# A nanobody against the edge of a UPF0235 sheet

The surface covered by this nanobody lay along the N-terminal strand of the bacterial UPF0235 protein A2V86_14375. It extended across neighbouring strands on one side and into a largely hydrophobic pocket near the target's C-terminal segment on the other. All structures and binding outcomes described here were computed predictions, not measurements.

Target sequence: MENIILKVYLQPRSSKNEIVGPYRDGIKVKVTAPPVDEKANEALIRFLSKELGIPPSQVEIIKGQRSREKTLSISGIKNLVDLPNSSKCLDFKGKIH

Starting nanobody: EVQLVESGGGVVQPGGSLRLSCAASGFTLSYYLMYWYRQAAGIERELIAYIFYNGRTDVVDSVKGRFTISRDNSENTMYLQMNSLRAEDTGLYYCAREEDSSNSWWYPIGEPDHWGQGTLVTVSS

Numbering runs sequentially along each chain, without an antibody scheme, and residues belong to the nanobody unless marked as the target's.

In the starting model, CDR3 paired with the N-terminal strand through backbone hydrogen bonds from Trp105, Tyr107 and Ile109 to target Lys7, Ile5 and Asn3, respectively. CDR2 covered target Glu60, Ile62 and Lys63, while Leu33 of CDR1 rested on target Ile5.

## The CDR3 strand and its flanks

Round 1 tried Trp106→Leu + Pro108→Ile, and predicted binding was reduced relative to the start. Trp106 had nestled against target Ile4, Leu6, Asn79 and Leu80, whereas Pro108 only grazed the surface. The variant could not be placed reliably. Leucine may have been too small to stand in for tryptophan, but either replacement could have been responsible.

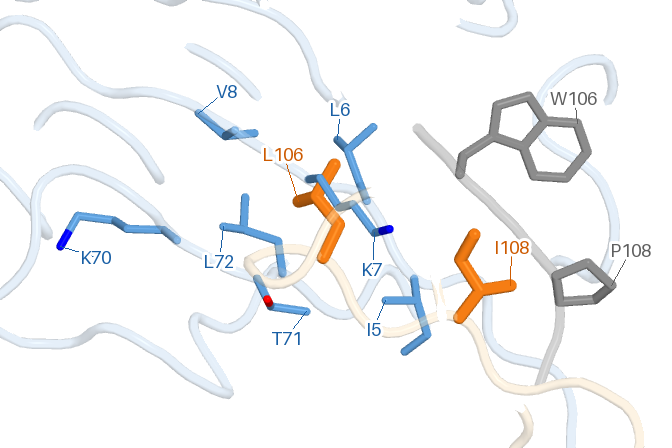
Trp106→Leu + Pro108→Ile laid onto the earlier pose near target Ile5, Leu6 and Lys7, with old side chains gray, new ones orange and target residues blue. Here and below, any dashes link polar atoms that lie close in one sampled model; the description keeps to bonds found in a majority of the models.

In round 2, Trp106→Tyr + Tyr107→Arg reduced predicted binding. Tyr107 had laid its ring on target Ile5, a hydrophobic partner that a charged arginine would probably suit poorly. No dependable pose emerged, and that effect could not be separated from the smaller ring at 106.

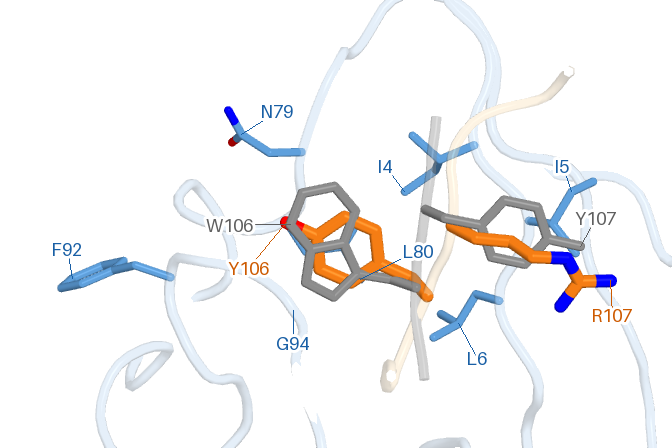
Trp106→Tyr + Tyr107→Arg with target Ile4, Ile5, Leu6 and Leu80.

Tyr107→Leu came alone in round 3, and predicted binding was reduced. Leucine could in principle have kept the backbone bond to target Ile5, yet the binding mode became uncertain. Hydrophobicity alone was apparently no substitute for the broad face of a ring.

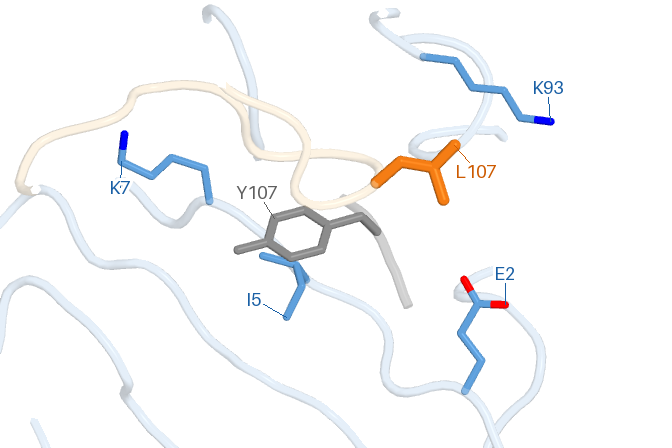
Tyr107→Leu beside target Ile5 and Lys7.

Round 4 combined Asp58→Lys + Ser104→Thr, which reduced predicted binding. Asp58 in CDR2 had skimmed target Met1, and Ser104 in CDR3 had leaned on target Lys95. With no trustworthy pose, both the charge reversal and the added methyl group remained possible causes.

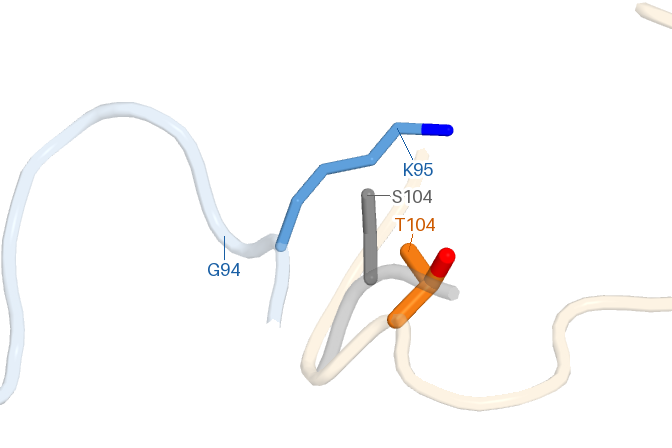
Ser104→Thr near target Gly94 and Lys95.

With Pro108→Leu in round 5, predicted binding was reduced, so the start remained the running best. Proline had only brushed target Asn3, Ile4 and Lys78, yet the variant found no convincing placement. Its rigid ring may have shaped the backbone between Tyr107 and Ile109, both bonded to the target strand.

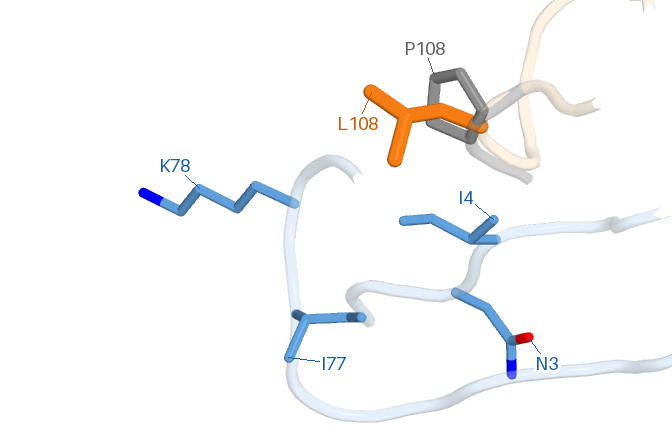
Pro108→Leu with target Asn3, Ile4 and Lys78.

## The rim of the interface

Round 6 introduced Tyr31→Asp + Val59→Tyr, which greatly improved predicted binding and became the running best. Before and after, position 31 in CDR1 made only glancing contact with target Lys63, as did position 59 in CDR2 with target Met1. Neighbouring Asp58 now settled against that methionine. An aspartate near a lysine could have offered favourable electrostatics, but these sparse contacts did not explain so large a gain.

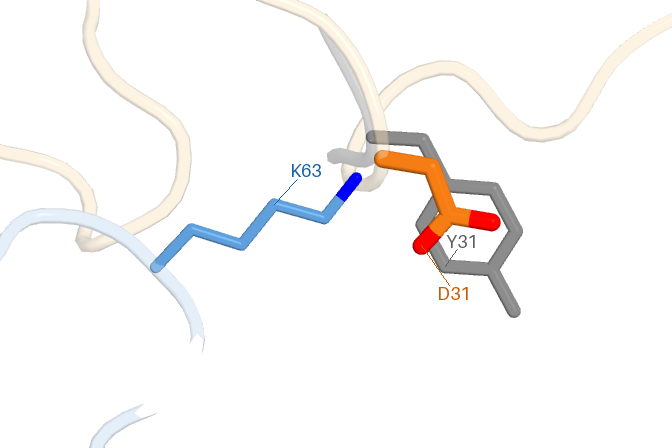
Tyr31→Asp near target Lys63.

Pro108→Asn, in round 7, reduced predicted binding against the new running best. The asparagine formed a hydrogen bond to the backbone of target Lys78, which proline had hardly reached. As with leucine, losing proline's constraint on the loop plausibly cost more than the new side chain offered.

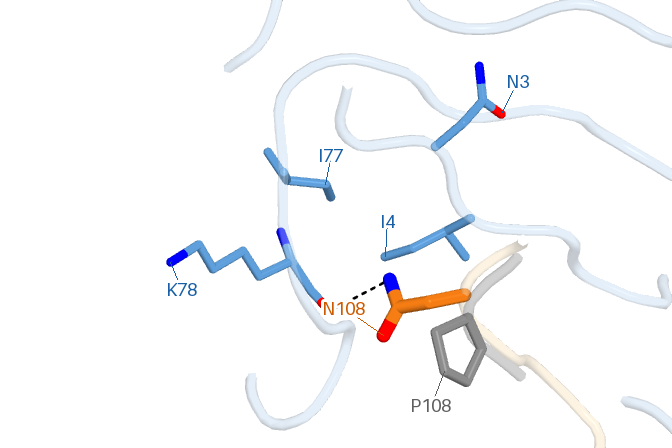
Pro108→Asn with target Asn3, Ile4 and Lys78.

## The hydrophobic pocket and the CDR2 face

Round 8 paired Tyr53→Phe + Trp106→Leu, and predicted binding was sharply reduced. Tyr53 had covered target Ile62 and Lys63, and phenylalanine removed only its hydroxyl. Losing the large ring at 106 seemed the likelier cause, although the pair gave no reliable complex in which to check this.

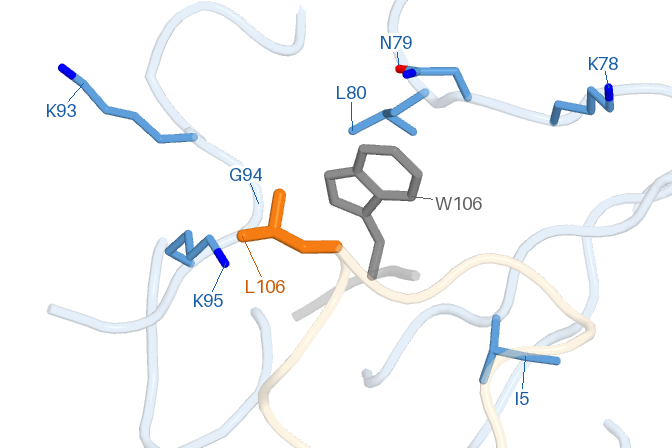
Trp106→Leu laid onto the earlier pose near target Ile5, Asn79 and Leu80.

In round 9, Asp58→Leu + Ile109→Glu greatly reduced predicted binding. Asp58 had rested on target Met1, and Ile109 on target Asn3 and Ile5. The variant's position was unresolved. Glutamate may have forced a charge into a sheltered part of the strand pairing, though the change at 58 could also have mattered.

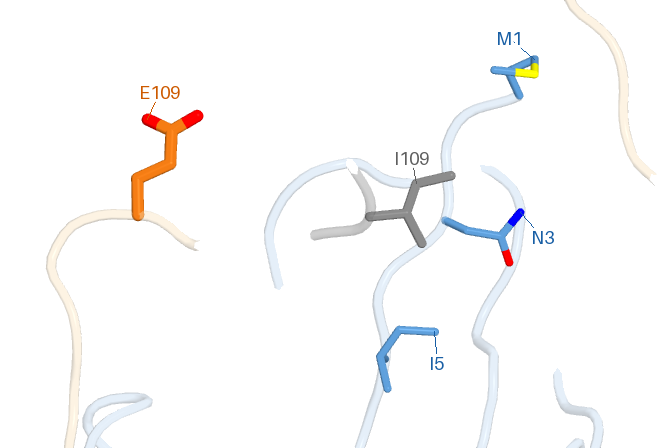
Ile109→Glu laid onto the earlier pose beside target Met1, Asn3 and Ile5.

Round 10 tested Trp106→Gln by itself, and predicted binding was greatly reduced. No credible pose remained. This isolated the importance of Trp106: a smaller, polar amide presumably could not cover target Ile4, Leu6 and Leu80 as the indole ring had.

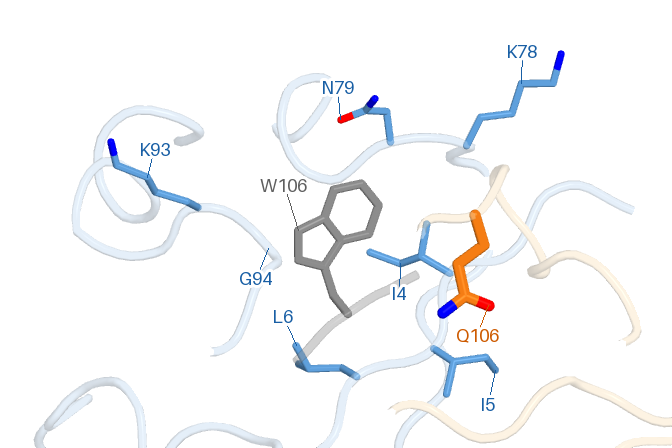
Trp106→Gln with target Ile4, Leu6 and Asn79.

Trp105→Tyr + Trp106→Tyr followed in round 11 and left predicted binding severely reduced. Trp105 had sat among target Leu6, Gly26, Ile27, Leu80, Phe92, Gly94 and Ile96. The variant could not be positioned with confidence, suggesting that a smaller, more polar aromatic ring was inadequate at one or both sites.

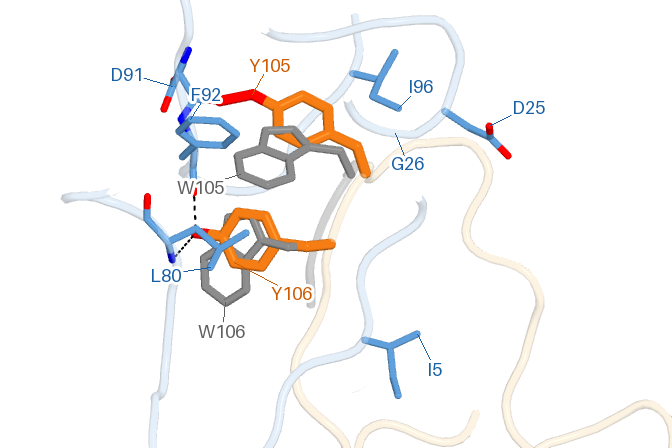
Trp105→Tyr + Trp106→Tyr with target Gly26, Leu80, Phe92 and Ile96.

After Asn103→Gln in round 12, predicted binding was essentially unchanged, and the replacement was not kept. In the running best, this CDR3 asparagine only grazed target Ile96, and the longer glutamine found no consistent partner. Little appeared to depend on that contact.

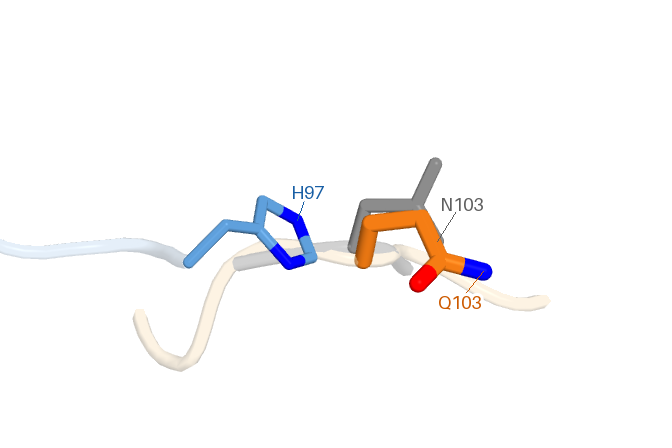
Asn103→Gln near target His97.

Round 13 brought Phe52→Tyr + Tyr59→Lys, and predicted binding was strongly reduced. Phe52 had pressed against target Ile62 and Ser73, while Tyr59 lay at the fringe by target Met1. An added hydroxyl might have crowded the packed site, but the pose was uncertain and the lysine could have shared the blame.

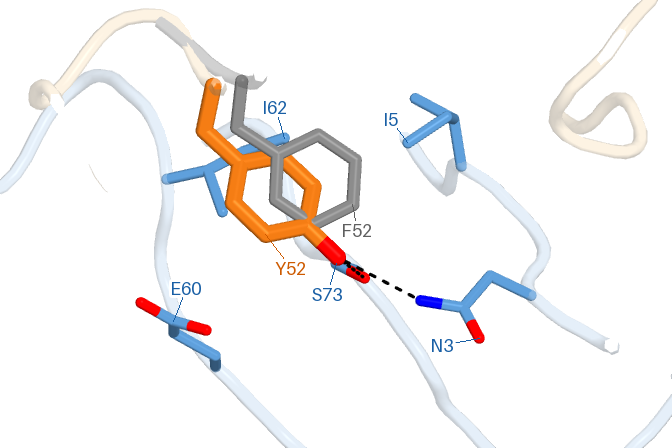
Phe52→Tyr among target Asn3, Ile5, Ile62 and Ser73.

## Around target Ile5 and the C-terminal tail

In round 14, Leu33→Ile improved predicted binding and was carried forward. Both versions of this CDR1 residue lay against target Ile5, so the partner stayed the same. Isoleucine branches closer to the backbone, which may have given a snugger fit with the same hydrophobic chemistry.

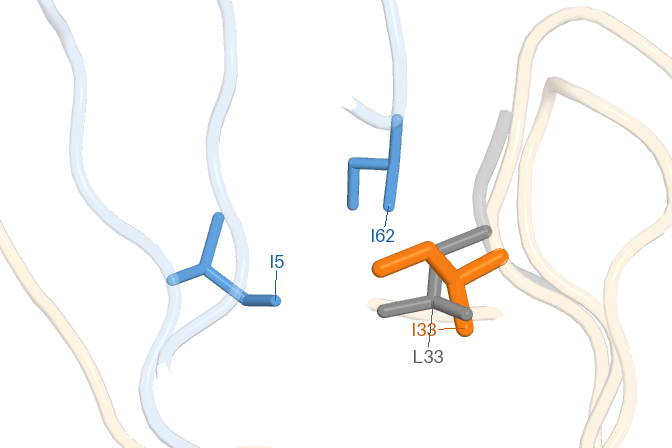
Leu33→Ile beside target Ile5 and Ile62.

Tyr59→Val + Ser101→Asn improved predicted binding in round 15 and became the running best. Ser101 in CDR3 had lacked a stable partner, whereas Asn101 made a backbone-mediated hydrogen bond with target Lys7 and another hydrogen bond to target His97. Ser104 also gained a bond to that lysine, and Phe52 reached target Asn3. The restored Val59 stayed peripheral, so Asn101 seemed the likelier contributor, though it was never tested alone.

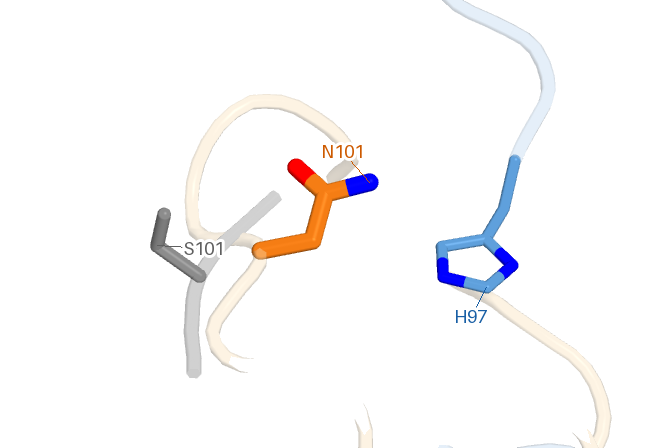
Ser101→Asn with target His97.

Round 16 tried Tyr107→Phe, which left predicted binding about unchanged and was not retained. Phenylalanine preserved both the backbone bond and the packing with target Ile5. Elsewhere, Trp105 gained contact with target Leu90, and Asn54 lost its hydrogen bond to target Glu60. Set beside the leucine result, this suggested that the ring mattered more than the hydroxyl.

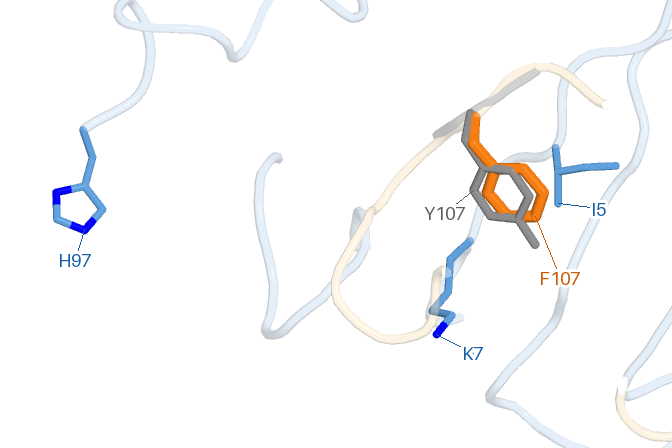
Tyr107→Phe with target Ile5, Lys7 and His97.

## The patch at target Ile62 and Lys63

With Tyr53→Gly + Ser102→Tyr in round 17, predicted binding was greatly reduced. Glycine scarcely reached target Ile62 and gave up the contact with target Lys63, while Tyr102, like the serine before it, only skimmed target Lys7 and Asp25. Asn54 gained a hydrogen bond to the backbone of target Ile61. The lost ring at 53 was the most plausible cause, although it was not isolated.

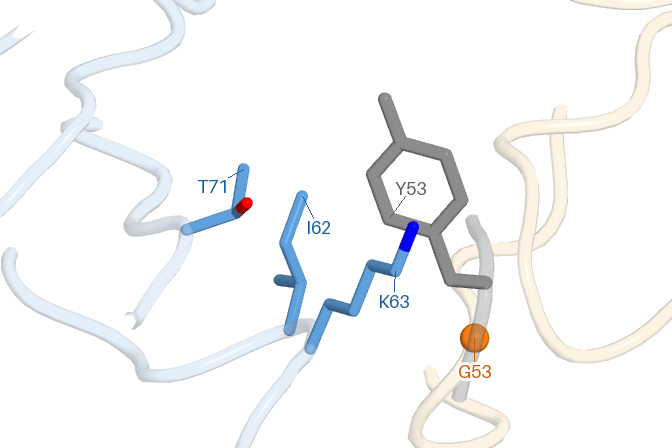
Tyr53→Gly with target Ile62, Lys63 and Thr71.

## The whole interface

The best design in the series came from round 15. It differed from the start by Tyr31→Asp + Leu33→Ile + Ser101→Asn, with greatly improved predicted binding and a confidently modelled interface.

Final nanobody: EVQLVESGGGVVQPGGSLRLSCAASGFTLSDYIMYWYRQAAGIERELIAYIFYNGRTDVVDSVKGRFTISRDNSENTMYLQMNSLRAEDTGLYYCAREEDNSNSWWYPIGEPDHWGQGTLVTVSS

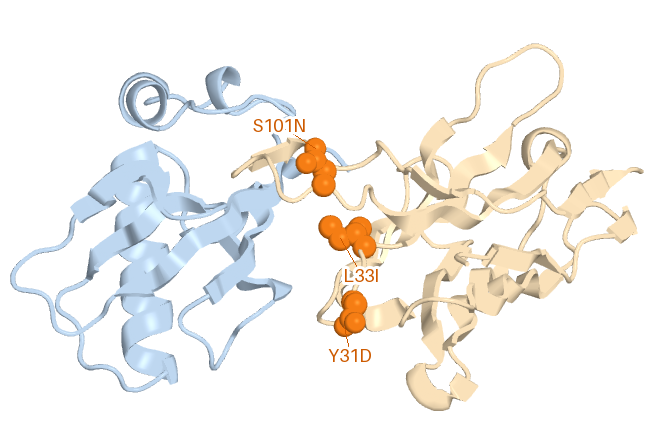
The final complex, with the target pale blue, the nanobody pale orange and side chains that differ from the start as orange spheres.

The predictions favoured a CDR3 that paired with the target's N-terminal strand and carried tryptophans at 105 and 106, an aromatic ring at 107, proline at 108 and hydrophobic Ile109. In CDR2, the favoured designs kept Phe52 and Tyr53 over target Ile62, with Arg56 forming a salt bridge to target Glu60. Around this core, the predictions preferred isoleucine at 33 and, on evidence from paired replacements, aspartate at 31 and a hydrogen-bonding asparagine at 101.

They disfavoured variants that shrank the aromatic anchors, put charges at 107 or 109, or replaced Pro108, even when a new hydrogen bond appeared in exchange.